Student: The target is ferredoxin from Ignavibacteria: MTMIITEDCINCGACAVECPTEAIYGPGESWVENGKSLTPLSNEHFYLVTEICNECSGFKKIKCIKICPMDAIKKI
The starting antibody Fv, numbered sequentially along each chain, is: VH: EVQLQQSGAELVRPGALVKLSCKASGFTFTDYLIHWVKQRPEQGLEWIGWIDPYKGGSIYDPRFRGKASITADTSSNTAYLQLSSLTSEDAAVYYCATEYIYDRSPFNYWGQGTTLTVSA VL: DIQMTQSPSSLFASLGGKVTITCKASQDIYNWVAWFQHKPGKGPRLLIHYTNTLQPGIPSRFSGSGSGRDYSFSISNLEPEDIATYYCLQSFRLYTFGGGTKLEIK

Tutor: Every structure and binding outcome here is a computed prediction, not a measurement.

Student: The first candidate swaps D to I at heavy-chain position 31, which has no stable target contact. Does it enhance binding?

Tutor: No, predicted binding is about the same. Isoleucine makes no lasting contact either, which probably explains why. The starting design remains our template, the best so far.

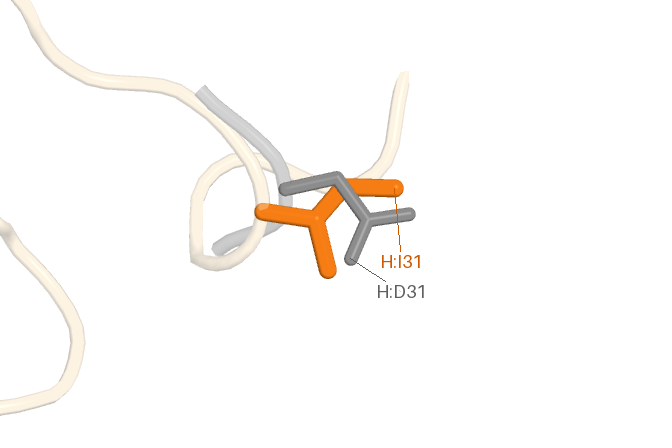
Heavy-chain D to I at position 31, old side chain gray and new orange, with no target residue (blue in other close-ups) near enough to draw. These views use one predicted model apiece and draw its polar contacts as dashes; the text goes by what most predictions agree on, which may be fewer bonds.

Student: Take three light-chain swaps: W to V at position 32, S to I at 91 and F to V at 92. W32 rests against target N11, S91 grazes it, and F92 covers target G26 and P27. Do they compromise recognition?

Tutor: Yes, predicted recognition suffers badly, and no reliable pose emerges. Valines may be too small to replace the aromatic faces, though no single swap can be blamed.

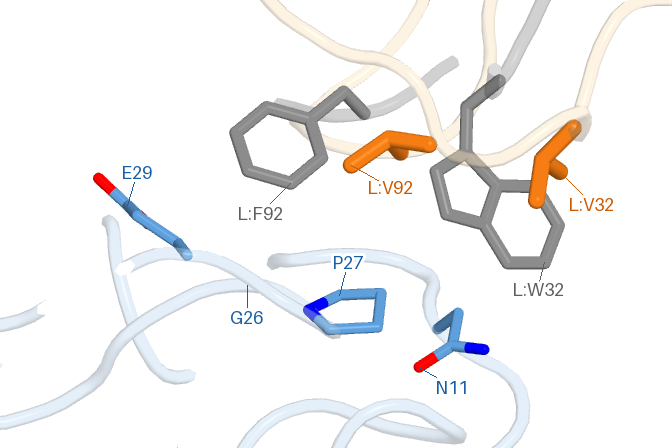
Light-chain W to V at position 32 and F to V at 92, with target N11, G26, P27 and E29.

Student: Light-chain R93 forms a salt bridge with target E29 and hydrogen-bonds to the target's I24 backbone. Does R to H at position 93 improve complementarity?

Tutor: No, modelled binding is essentially unchanged, so the template stays. Histidine loses both bonds and only brushes target G13, A16, V17 and F46, suggesting those bonds are dispensable here.

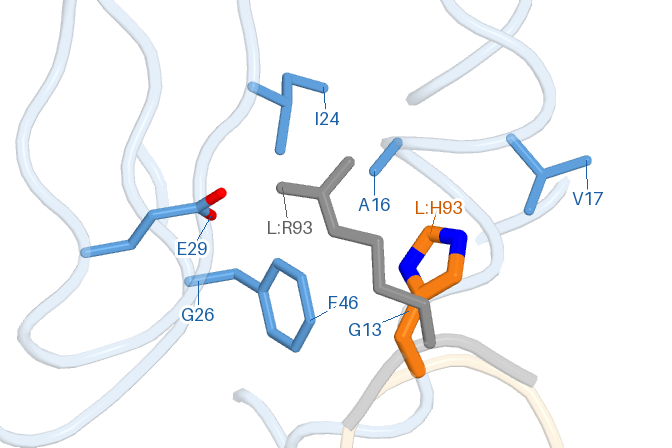
Light-chain R to H at position 93, with target G13, A16, V17, I24, E29 and F46.

Student: Consider heavy-chain S to A at position 58 and E to I at 99, plus light-chain W to Y at 32. S58 grazes target I67, E99 has no stable contact, and W32 meets target N11. Could these cost some grip?

Tutor: No, the predicted grip tightens, and this becomes the template. Light-chain Y32 hydrogen-bonds to target N11 and lies against N11 and P27. Heavy-chain A58 and I99 add no contacts, but heavy-chain Y100 now reaches target I10, and Y102 reaches I10 and N11. That extra packing may help, though the swaps' shares are unknown.

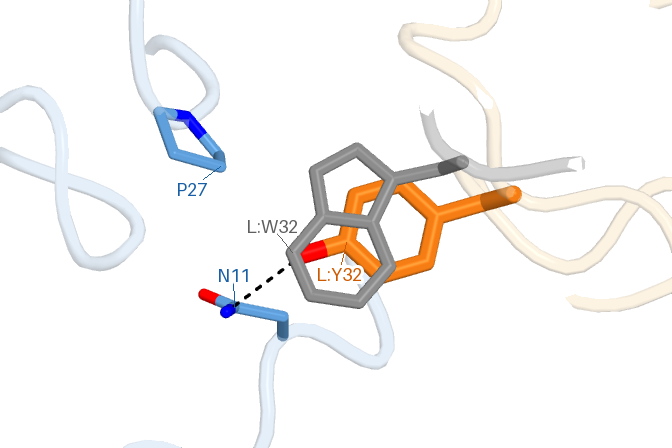
Light-chain W to Y at position 32, with target N11 and P27.

Student: Light-chain R93 still pairs with target E29. How does R to M at position 93 compare with the template?

Tutor: It is predicted to bind more weakly. Methionine settles against target G13, A16, V17 and F46, but the salt bridge goes, as does heavy-chain K55's packing against target D71. Histidine lost that bridge harmlessly in the earlier template, so charge alone seems an incomplete explanation.

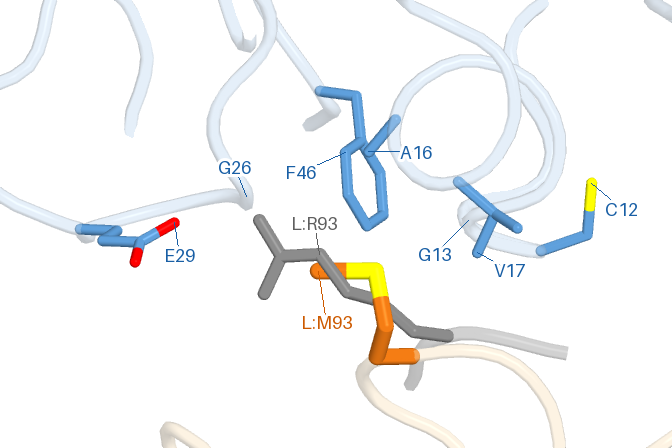
Light-chain R to M at position 93, with target G13, A16, V17, E29 and F46.

Student: Light-chain F92 sits against target G26 and F46. Does F to Y at position 92 enhance binding?

Tutor: No, it sharply reduces predicted binding, leaving no dependable pose. The added hydroxyl may crowd the site or be buried without a partner.

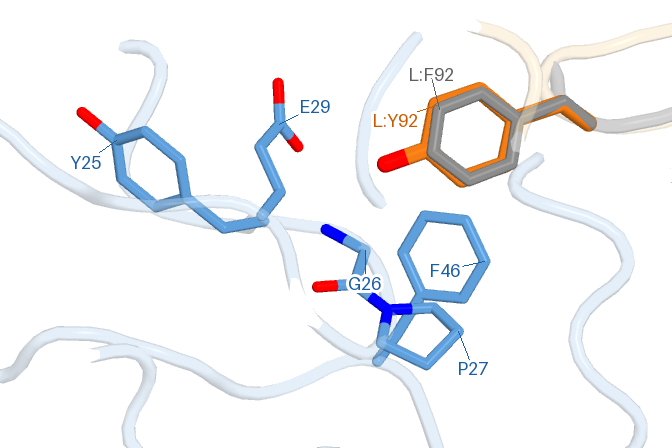
Light-chain F to Y at position 92, overlaid on the template's pose, with target G26, P27, E29 and F46.

Student: Now take heavy-chain I to N at position 59, with light-chain S to L at 91 and R to N at 93. I59 contacts target A14, E18 and I67, S91 skims target N11 and C12, and R93 pairs with target E29. Is recognition compromised?

Tutor: Yes, severely in the prediction, with no convincing pose. Lost hydrophobic packing, lost charge or crowding by leucine could each contribute.

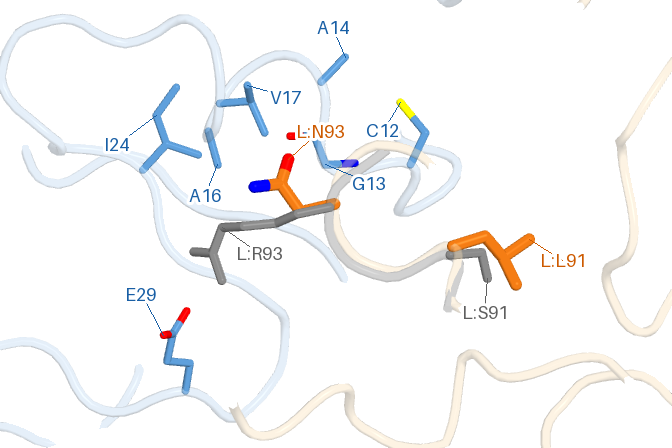
Light-chain S to L at position 91 and R to N at 93, overlaid on the template's pose, with target C12, V17 and E29.

Student: Light-chain L94 touches target A14 and V17, and shares a backbone-to-backbone hydrogen bond with target C12. Does L to V at position 94 improve complementarity?

Tutor: Yes, computed binding improves, making this the template. Valine keeps those contacts, and heavy-chain I59 gains target V17. The shorter side chain may let that target helix sit closer.

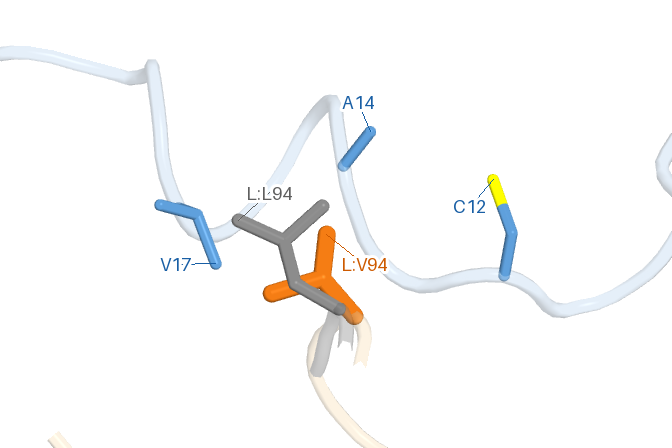
Light-chain L to V at position 94, with target C12, A14 and V17.

Student: Heavy-chain K55 hydrogen-bonds to the target backbone at I65, K66 and C68, and lies against target D71 in a salt bridge. Could K to G at position 55 cost some grip?

Tutor: Yes, the predicted grip loosens greatly, and the pose becomes uncertain. Lysine's positive tip probably anchors the carbonyls at this helix end and the nearby acid, which glycine cannot do.

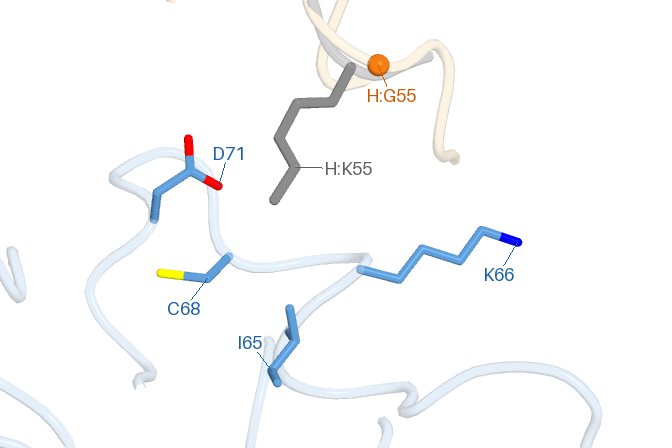
Heavy-chain K to G at position 55, overlaid on the template's pose, with target I65, K66, C68 and D71.

Student: Try heavy-chain W to L at position 50 and D to L at 52, with light-chain F to L at 92. W50 contacts target A14, D52 grazes target P69, and F92 meets target G26, E29 and F46. How does this candidate compare?

Tutor: It is expected to bind more weakly than the template. L50 has no stable contact, and the other two leucines touch only lightly. The pose shifts: new contacts appear, including heavy-chain L33 with target I10, but L33 leaves target P69 and heavy-chain K55 loses its bonds to target I65 and K66. The rings may help hold the binder's orientation.

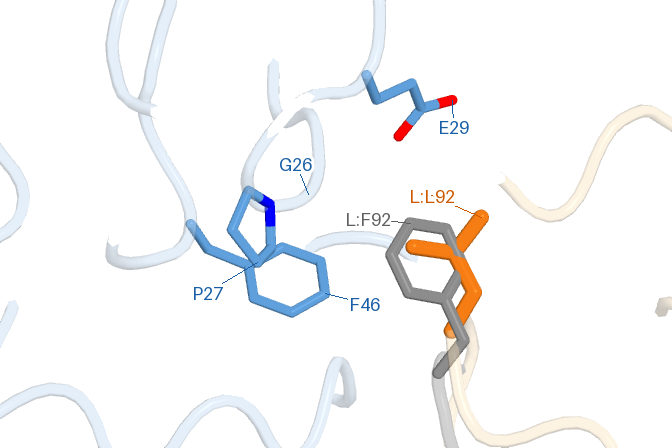
Light-chain F to L at position 92, with target G26, P27, E29 and F46.

Student: Here are three heavy-chain swaps: L to Y at position 33, K to Q at 55 and A to M at 58. L33 rests on target P69, K55 holds target D71 and the nearby backbone, and A58 brushes target I67. Do they enhance binding?

Tutor: No, predicted binding falls steeply, without a trustworthy pose. Glutamine lacks lysine's charge and the two larger residues may clash, but these effects cannot be separated.

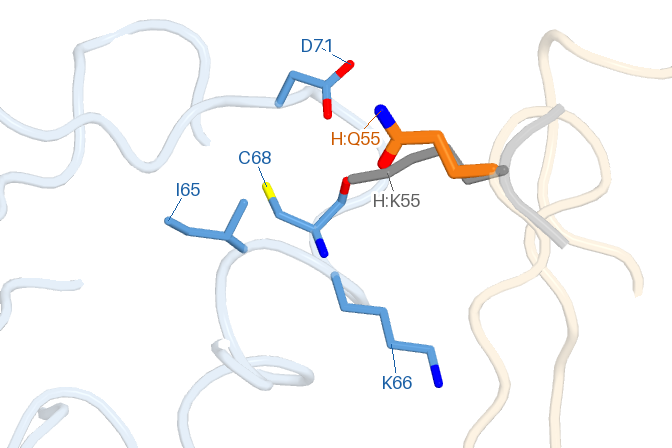
Heavy-chain K to Q at position 55, overlaid on the template's pose, with target I65, K66, C68 and D71.

Student: Combine heavy-chain D to I at position 31 with light-chain Y to F at 30 and Y to R at 32. D31 has no stable contact, Y30 covers target G28 and E29, and Y32 meets target N11 and P27, hydrogen-bonding to N11. Does this compromise recognition?

Tutor: No, predicted recognition improves, and this becomes the template. I31 still has no stable contact, F30 keeps the same partners, and R32 merely skims target N11 and P27, without the hydrogen bond. These contacts do not explain the gain.

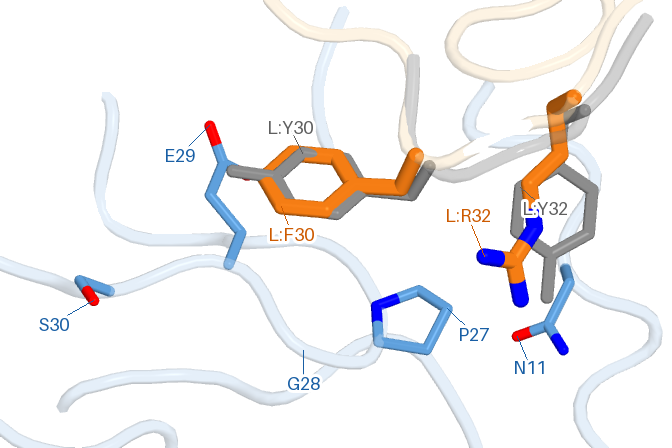
Light-chain Y to F at position 30 and Y to R at 32, with target N11, P27, G28 and E29.

Student: Light-chain F92 lies against target G26, E29 and F46. Does F to I at position 92 improve complementarity?

Tutor: No, modelled binding is far worse. Isoleucine contacts target P27 and F46, while heavy-chain W50 loses target I67. A branched side chain probably cannot lie over target G26 as a flat ring does.

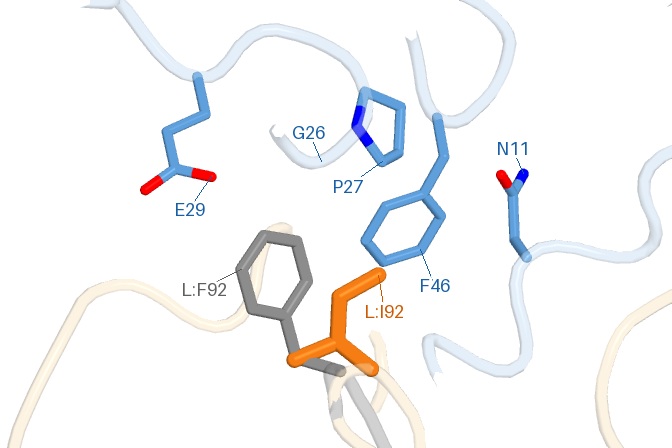
Light-chain F to I at position 92, with target G26, P27, E29 and F46.

Student: Heavy-chain Y102 covers target I10, N11 and C12. Could Y to F at position 102 cost some grip?

Tutor: No, the predicted grip stays about as before, and the template is kept. Phenylalanine covers the same residues, suggesting the hydroxyl matters little. Heavy-chain W50 meanwhile trades target I67 and P69 for C12.

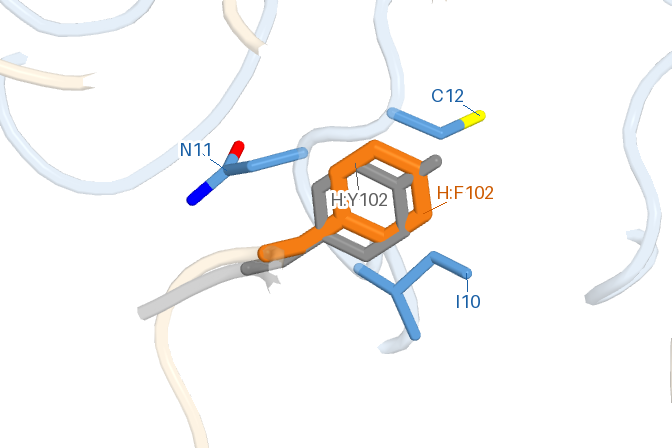
Heavy-chain Y to F at position 102, with target I10, N11 and C12.

Student: Consider heavy-chain W to Y at position 50, I to V at 59 and Y to R at 102. W50 touches target A14, I67 and P69; I59 touches target A14, V17, E18 and I67; Y102 spans target I10 to C12. How does this candidate compare?

Tutor: It is predicted to bind far more weakly. Y50 makes only glancing contacts, V59 keeps just target I67, and R102 has no stable partner. Heavy-chain Y100 loses target I10 and light-chain F92 loses target F46. Despite new contacts with target M70 and P27, thinner hydrophobic packing is the likely cause.

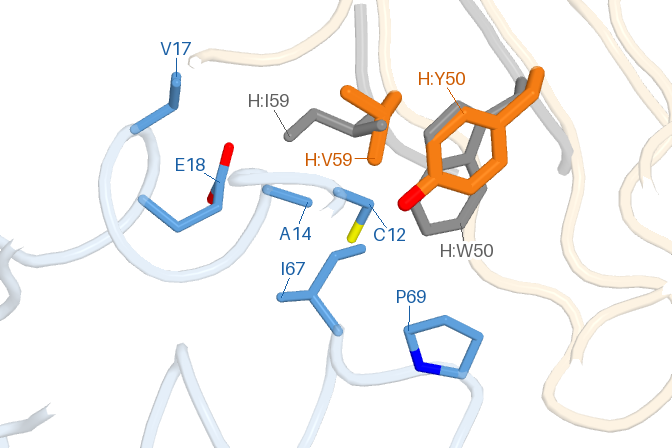
Heavy-chain W to Y at position 50 and I to V at 59, with target A14, V17, E18, I67 and P69.

Student: Take heavy-chain K to G at position 55, with light-chain R to G at 32 and V to I at 94. K55 holds target D71 and the nearby backbone, R32 skims target N11 and P27, and V94 bonds to target C12 and touches A14. Does this enhance binding?

Tutor: No, it reduces predicted binding. G55 only grazes target K66, G32 has no stable contact, and I94 keeps valine's contacts while adding target V17. Heavy-chain W50 again trades target I67 and P69 for C12. Losing lysine probably hurts, though it is unclear why the drop is smaller than for that swap alone.

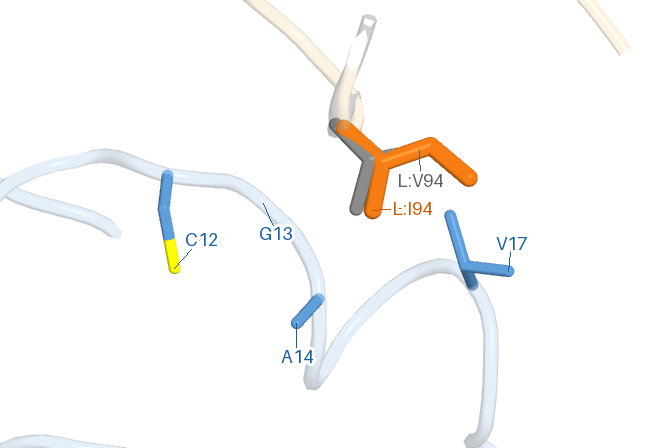
Light-chain V to I at position 94, with target C12, G13, A14 and V17.

Student: Which design is best overall?

Tutor: The current template, with a confidently modelled interface and far better predicted binding than the start. It carries heavy-chain I31, A58 and I99, and light-chain F30, R32 and V94: VH: EVQLQQSGAELVRPGALVKLSCKASGFTFTIYLIHWVKQRPEQGLEWIGWIDPYKGGAIYDPRFRGKASITADTSSNTAYLQLSSLTSEDAAVYYCATIYIYDRSPFNYWGQGTTLTVSA VL: DIQMTQSPSSLFASLGGKVTITCKASQDIFNRVAWFQHKPGKGPRLLIHYTNTLQPGIPSRFSGSGSGRDYSFSISNLEPEDIATYYCLQSFRVYTFGGGTKLEIK

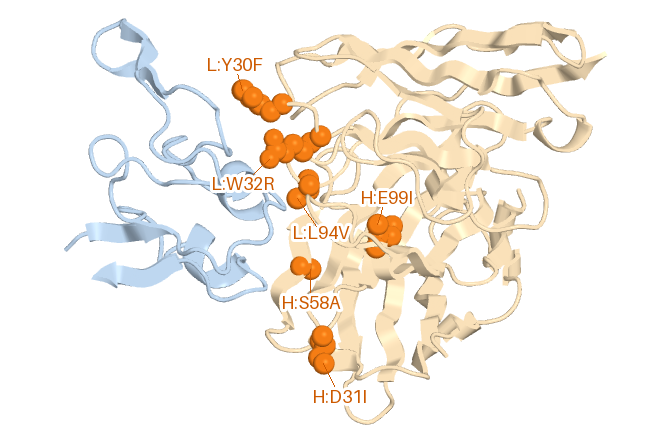
The final complex, target pale blue and binder pale orange, with side chains that differ from the start as orange spheres.

Student: What does this target want from a binder?

Tutor: The predictions favor lysine at heavy-chain 55, facing target D71 and the neighboring backbone, and phenylalanine at light-chain 92, over target G26 and F46. At light-chain 94, whose backbone bonds to target C12, they prefer compact valine to leucine. Heavy-chain 102 accepts tyrosine or phenylalanine against target I10 to C12.

Combined swaps suggest, less firmly, keeping bulky hydrophobic heavy-chain W50 and I59 against target A14 and I67, and a ring at light-chain 30 beside target G28 and E29. Light-chain R93 pairs with target E29, though histidine is tolerated in the starting design. The predictions argue against methionine there, against removing the heavy-chain 55 lysine, against tyrosine or isoleucine at light-chain 92, and against shrinking several packing residues at once.